The target is a carboxymuconolactone decarboxylase-like domain-containing protein from Actinomycetes.

Target sequence: MRSPEDVERGRARFAEIMSFPAPTSDVPFVRDGVVASVFGDLWTRDGLSDRDRRLISITCACQSAVPGAIEQHLRAALGSGDLSMAELQEFLLHFAYYAGWPRASQVHQILTALAAELGPETEAPA

Starting nanobody (VHH) sequence, numbered sequentially: QVQLQESGGGLVQAGDSLRLSCAASGRPSVPLALGWFRQAPGKEREFVAASFLSTMYADSVKGRFTISRNNAKNTVYLQMNSLKPEDTAVYYCVAAKGIKAILSKYNDDSGYWGQGTQVTVSS

Predicted starting complex, target first:
Amino acid sequence: MRSPEDVERGRARFAEIMSFPAPTSDVPFVRDGVVASVFGDLWTRDGLSDRDRRLISITCACQSAVPGAIEQHLRAALGSGDLSMAELQEFLLHFAYYAGWPRASQVHQILTALAAELGPETEAPA
Amino acid sequence: QVQLQESGGGLVQAGDSLRLSCAASGRPSVPLALGWFRQAPGKEREFVAASFLSTMYADSVKGRFTISRNNAKNTVYLQMNSLKPEDTAVYYCVAAKGIKAILSKYNDDSGYWGQGTQVTVSS
């Protein structure tokens, strides 16, 4: 059972990375696994940037072909501001070449729905 | 460039409500997260609420304050109910590329900030 301090560190990081409040469940998968270990331990390490870690996590979710996980990670990448819609469209194309077009088509549909929520992009950031 | 203008501040009694508005003008290159910070006299600036593809609230205001947006008017609102003297502060509108950037702005001025609007709650 992880310490309350480890859990609170995980909760703070979860909010930054996922852009919504971390769950408060006492179930070990959630409390000790997702919150304390994934977000408190892994996402607080230096070795890769948040952006790089996101691309790995997004790729894993897309490869698993679970629509809820794909949507959640793409929404988090956009909502955090770590990746733009333009960058995710480039990711999608890259993913299609390496993982296959049928699977990428599912990701495309999810990303299209998210783009509709955002509205159009105009000029690139300075 | 994005310019932010707050309005709706004022002097109210404890228990009253106020609605703050923040009008965004200019041409952002990407859709932006919008949020609110506040700074009480002698204290550091603190996060209040943010909205983009999700919403976040500081624990001290959760259940009493509601953030909302009107994209047609490029305006974000903060509905403040059950106001307490502790809510007395200058309230700043903030815009950033995402909620993560807003959450990291406690002592950072790298995003777009409004001029602030004073909210005073008398007991």

All structures and effects on binding described here are computational predictions, plausible but not measured.

The first mutant, P31K+S104T, is predicted to bind the target better than the starting design. In the binder's CDR1, Pro31 only grazes target Leu118, Gly119 and Glu121, and Lys31 keeps just a marginal contact with Glu121. In CDR3, Ser104 has no consistent partner, whereas Thr104 rests against target Glu16. The added methyl group may supply useful packing, and a lysine may suit the acidic end of the target chain, but neither edit is tested alone. Both are carried forward, and this mutant becomes the reference, the best design so far.

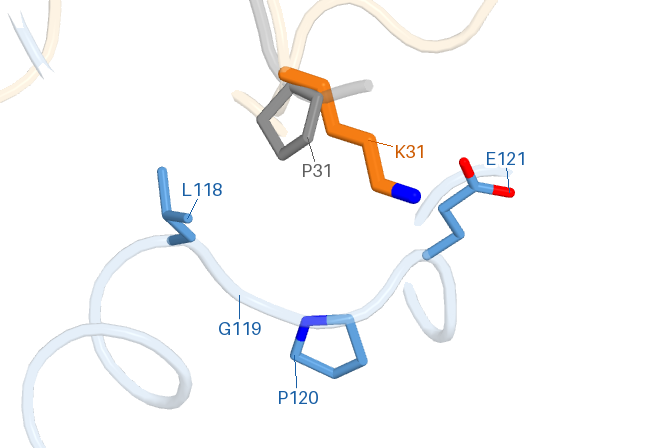
Close-up of P31K, with the old side chain in gray, the new one in orange, and target Leu118, Gly119, Pro120 and Glu121 in blue. Only one of the repeated predictions is pictured each time, with dashes for its possible hydrogen bonds; a bond that most other predictions lack is treated as absent in the text.

K97R probably makes little difference to predicted binding. Binder Lys97, in CDR3, lies against target Gly81, and Arg97 forms a hydrogen bond to the backbone of the same residue. The positive charge is preserved, and one contact appears to be exchanged for another of similar value. The reference keeps Lys97.

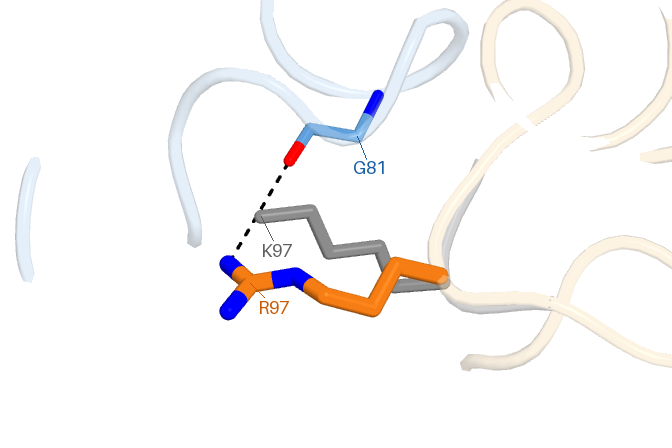
The K97R edit beside target Gly81.

The model indicates that G98A greatly weakens the interface. Binder Gly98, in CDR3, lightly brushes target Gly79, Ser80 and Gly81; with alanine there, the nanobody can no longer be placed reliably on the target. Glycine permits close approach and backbone angles that other residues disfavor, and the loop may need either property here. The edit is discarded.

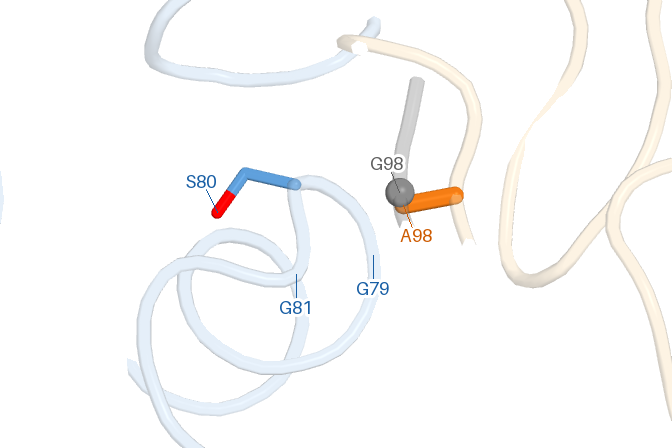
The G98A edit with target Gly79, Ser80 and Gly81.

The affinity of the L53M mutant is estimated to be higher than that of the reference. Like Leu53, binder Met53 in CDR2 hydrogen-bonds through its backbone to target Arg75 and sits against Leu78, Gly79, Glu117 and Leu118. Elsewhere, binder Lys100 loses its packing against target Asp82. These contacts do not explain the gain, although the longer, unbranched methionine may conform better to this helical surface. Met53 enters the reference.

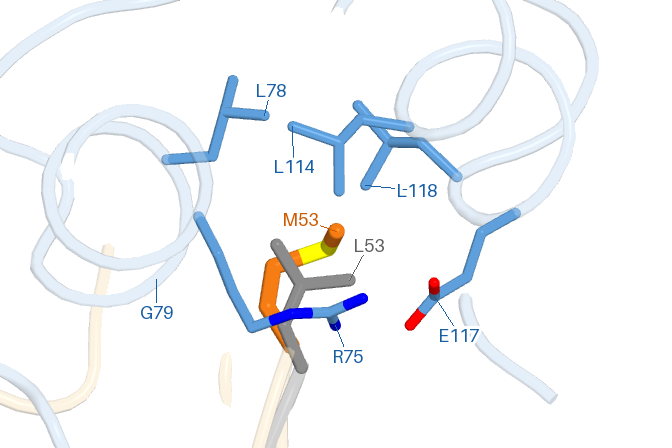
The L53M edit among target Arg75, Leu78, Gly79, Leu114, Glu117 and Leu118.

The grip of the M56Y+G98S mutant on the target is predicted to loosen sharply. In the reference, binder Met56 of CDR2 lies across target Ala15, Ser19, Phe20 and Pro21, while binder Gly98 skims target Gly79 to Gly81. The mutant yields no dependable bound arrangement, so its contacts cannot be assigned. Losing the glycine is a plausible cause given G98A, but a rigid tyrosine ring may also fit poorly in place of methionine. Neither edit is kept.

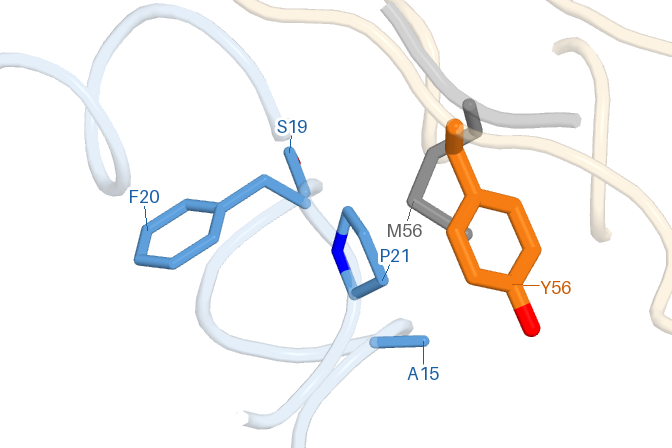
The M56Y edit with target Ala15, Ser19, Phe20 and Pro21.

Next to the reference, G98A+I99T is predicted to bind far worse. Binder Ala98 now presses against target Ser80. Its CDR3 neighbor Thr99 preserves the main-chain hydrogen bond between Ile99 and target Gly79 but gives up the contact with target Ser19. The nanobody shifts, binder Ser54 loses its hydrogen bond to the Ser19 backbone, and binder Lys100 leaves target Glu16. Added bulk at position 98 may displace the loop, though the contribution of the smaller, polar threonine cannot be separated. The reference is unchanged.

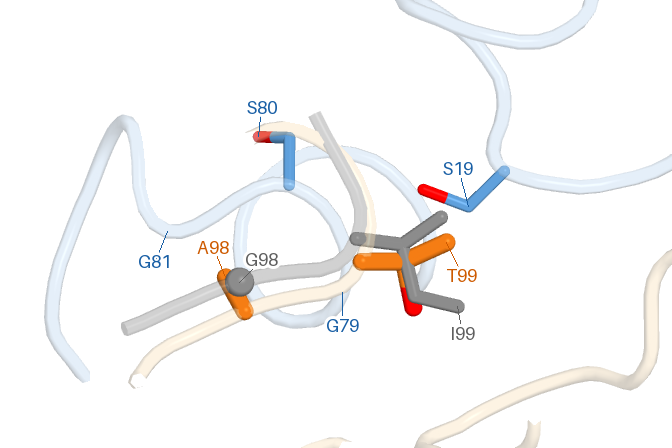
The G98A+I99T edits with target Ser19, Gly79, Ser80 and Gly81.

For M53I+L103D, the prediction is a probable large impairment of binding. Binder Met53 normally covers the target surface around Leu78 and Leu118, and binder Leu103, in CDR3, contacts target Ala15 and Glu16. No trustworthy complex emerges for the mutant. Isoleucine branches close to the backbone and may fit less well than leucine or methionine, while aspartate would bring a negative charge near Glu16. Either could be responsible, and both are dropped.

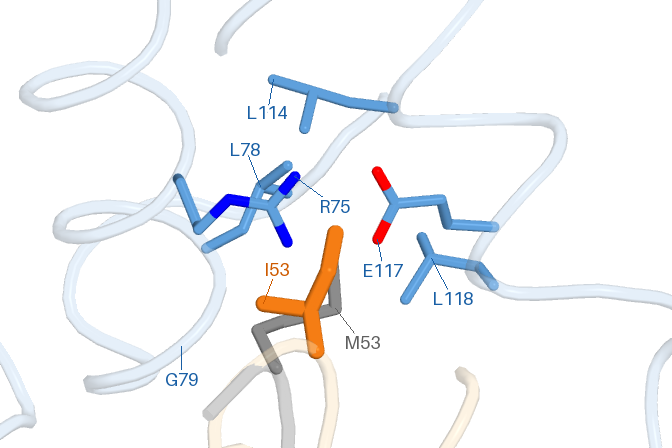
The M53I edit with target Arg75, Leu78, Gly79, Leu114, Glu117 and Leu118.

According to the model, F52A weakens the interface. Binder Phe52, in CDR2, rests on target Leu78, Gly79 and Leu118, whereas Ala52 hardly reaches Gly79. Contacts of binder Lys31 with target Leu118 and of binder Ile99 with target Ser19 also disappear. Alanine is presumably too small to cover this nonpolar patch or support the adjacent loops. The edit is not retained.

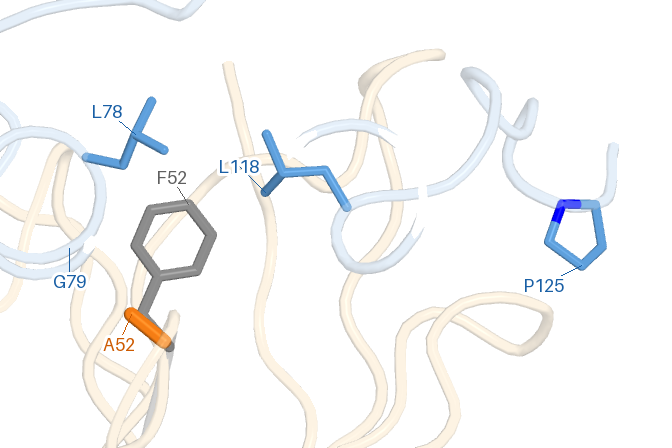
The F52A edit with target Leu78, Gly79, Leu118 and Pro125.

The estimated affinity of S54R+I99V is lower than that of the reference. Binder Ser54, in CDR2, hydrogen-bonds to the backbone of target Ser19. Arg54 instead lies along target Ser19, Phe20 and Arg75, bringing its positive charge close to that of Arg75. Binder Val99 keeps the main-chain bond to target Gly79 but no longer contacts Ser19. Charge repulsion, the missing hydrogen bond and the shorter side chain at position 99 may all contribute. Neither edit is carried forward.

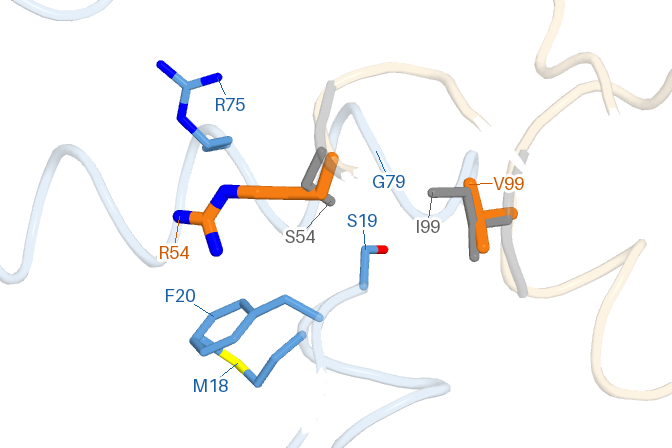
The S54R+I99V edits with target Met18, Ser19, Phe20, Arg75 and Gly79.

With L32H+F52Y, the nanobody's hold on the target is expected to loosen. Binder position 32, in CDR1, makes no persistent target contact as either leucine or histidine. Binder Tyr52 still meets target Gly79 and Leu118 but loses Leu78. Its hydroxyl may be unwelcome on this nonpolar surface, or His32 may alter the shape of CDR1. The reference stays as it is.

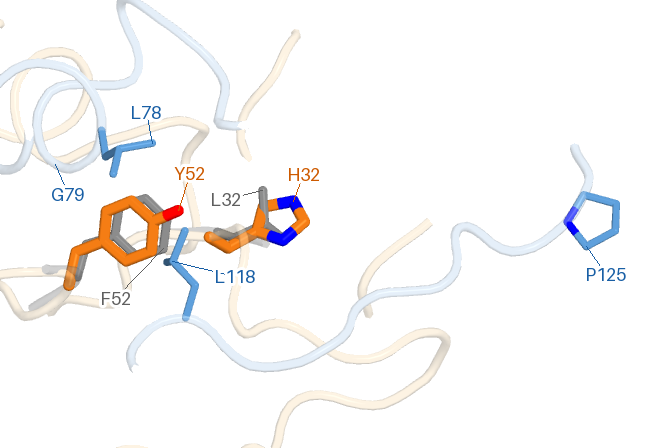
The L32H+F52Y edits with target Leu78, Gly79, Leu118 and Pro125.

Compared with the reference, G98S+I99T is predicted to bind worse. Binder Ser98 contacts target Ser80 and hydrogen-bonds to its backbone, and Thr99 maintains the interactions of isoleucine with target Ser19 and Gly79. However, binder Ser54 loses its bond to the Ser19 backbone, binder Leu103 parts from target Glu16, and binder Lys100 approaches the similarly charged target Arg13. The new local hydrogen bond apparently fails to offset disturbances across the interface. Both edits are set aside.

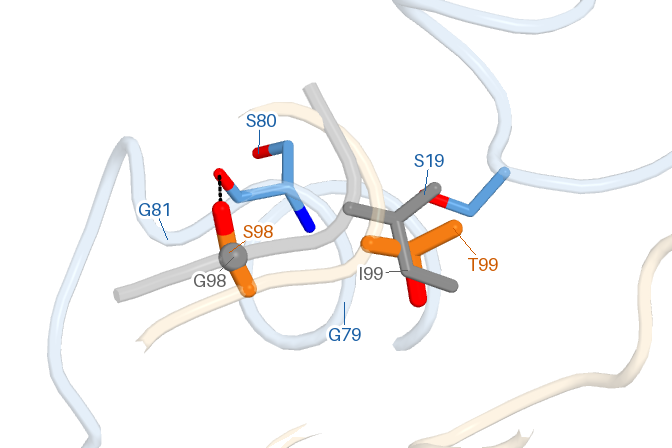
The G98S+I99T edits with target Ser19, Gly79, Ser80 and Gly81.

D59P+K100N is computed to cause a probable severe loss of binding. Binder Asp59, in CDR2, has no stable target contact. Binder Lys100, in CDR3, lies against target Glu16 and Ser80 and forms salt bridges with Asp50 and Asp82. The mutant has no well-defined position on the target. A short, neutral asparagine cannot reproduce those salt bridges, which is a likely explanation, although proline could also distort the binder's backbone. Neither edit is adopted.

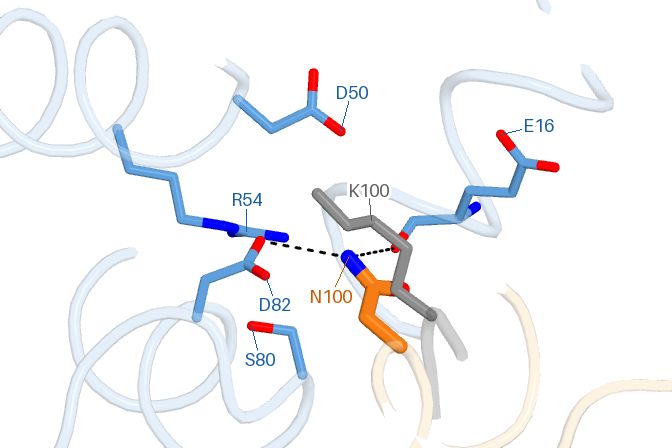
The K100N edit with target Glu16, Asp50, Arg54, Ser80 and Asp82.

The model suggests that F52L strengthens the interface. Of the target residues met by binder Phe52, Leu52 retains Gly79 and relinquishes Leu78 and Leu118. Meanwhile, binder Met53 gains target Leu114, binder Ser54 trades its hydrogen bond with target Ser19 for packing, and binder Leu103 loses target Glu16. The contacts of residue 52 itself do not account for the improvement. Leucine may give Met53 room to settle while preserving nonpolar bulk that alanine lacks. This mutant becomes the reference.

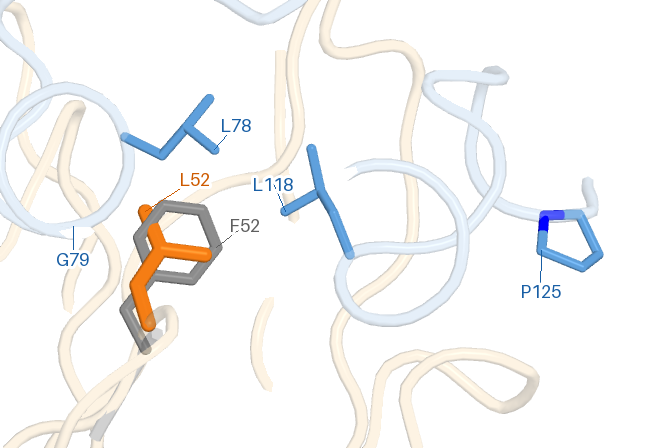
The F52L edit with target Leu78, Gly79, Leu118 and Pro125.

The affinity of M56H is estimated to fall far below that of the reference. Binder Met56 spans target Ala15, Ser19, Phe20 and Pro21, but His56 reaches only Ser19, and binder Ser54 and Ile99 both lose contact with that serine. Binder Pro28 gains a contact with target Thr122, and binder Lys100 is no longer near the positive target Arg54, evidently without compensating. A polar ring seems a poor substitute for a flexible nonpolar chain on this patch. Met56 is kept.

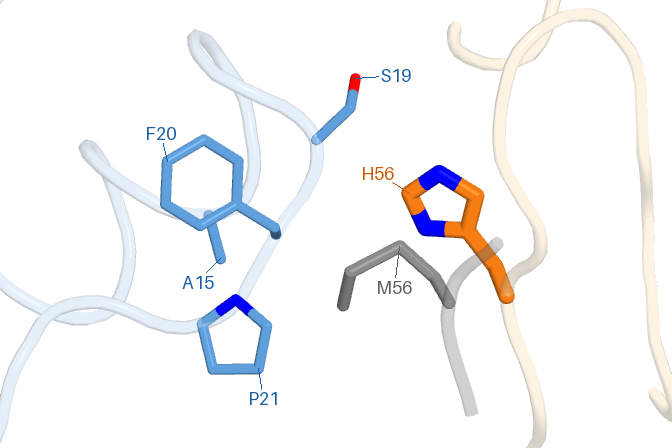
The M56H edit with target Ala15, Ser19, Phe20 and Pro21.

The grip of M53Q on the target is predicted to slacken greatly. Binder Met53 engages target Leu78, Gly79, Leu114, Glu117 and Leu118, with its backbone bonded to Arg75, whereas the mutant cannot be positioned with any certainty. Glutamine resembles methionine in length and flexibility, so the likely problem is its polar amide, which would be costly to bury among leucines. The edit is rejected.

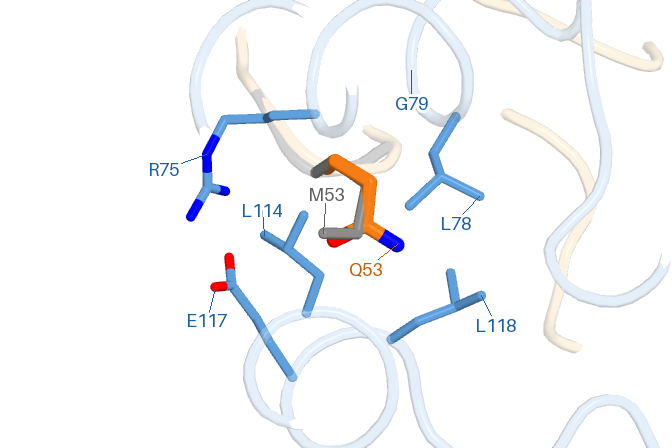
The M53Q mutant laid onto the pose of the reference, with target Arg75, Leu78, Gly79, Leu114, Glu117 and Leu118.

The best design overall is P31K+F52L+L53M+S104T. It is predicted to bind far better than the starting nanobody, with moderate confidence in the modeled interface.

Final sequence: QVQLQESGGGLVQAGDSLRLSCAASGRPSVKLALGWFRQAPGKEREFVAASLMSTMYADSVKGRFTISRNNAKNTVYLQMNSLKPEDTAVYYCVAAKGIKAILTKYNDDSGYWGQGTQVTVSS

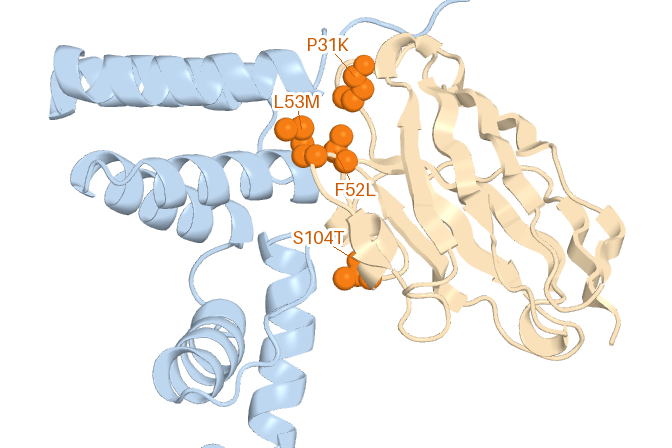
The whole final complex, with the target in pale blue, the binder in pale orange, and side chains that differ from the start as orange spheres.

For this target, the predictions favor flexible, nonpolar side chains in CDR2. Binder Met53 covers target Leu78, Leu114 and Leu118, a medium-sized leucine at binder position 52 sits beside it, and binder Met56 covers target Ala15, Ser19, Phe20 and Pro21. In CDR3, they favor keeping Gly98, followed by Ile99, which pairs with the backbone of target Gly79, and a long, positive Lys100 that reaches target Asp50 and Asp82. Support for binder Ile99 and Lys100, as for the small Ser54, the nonpolar Leu103, Lys31 and Thr104, comes only from contacts and combined edits. In the final model, binder Lys31 contacts target Leu118 and bonds to the Pro120 backbone, while the untested binder Arg27 and Asn71 engage target Glu123 and the Leu118 backbone, respectively.

The predictions most clearly disfavor polar replacements for binder Met53 and Met56, any added side chain at position 98, and truncation to alanine at position 52. More tentatively, they argue against removing the charge of binder Lys100 or placing like charges beside target Arg75 and Glu16.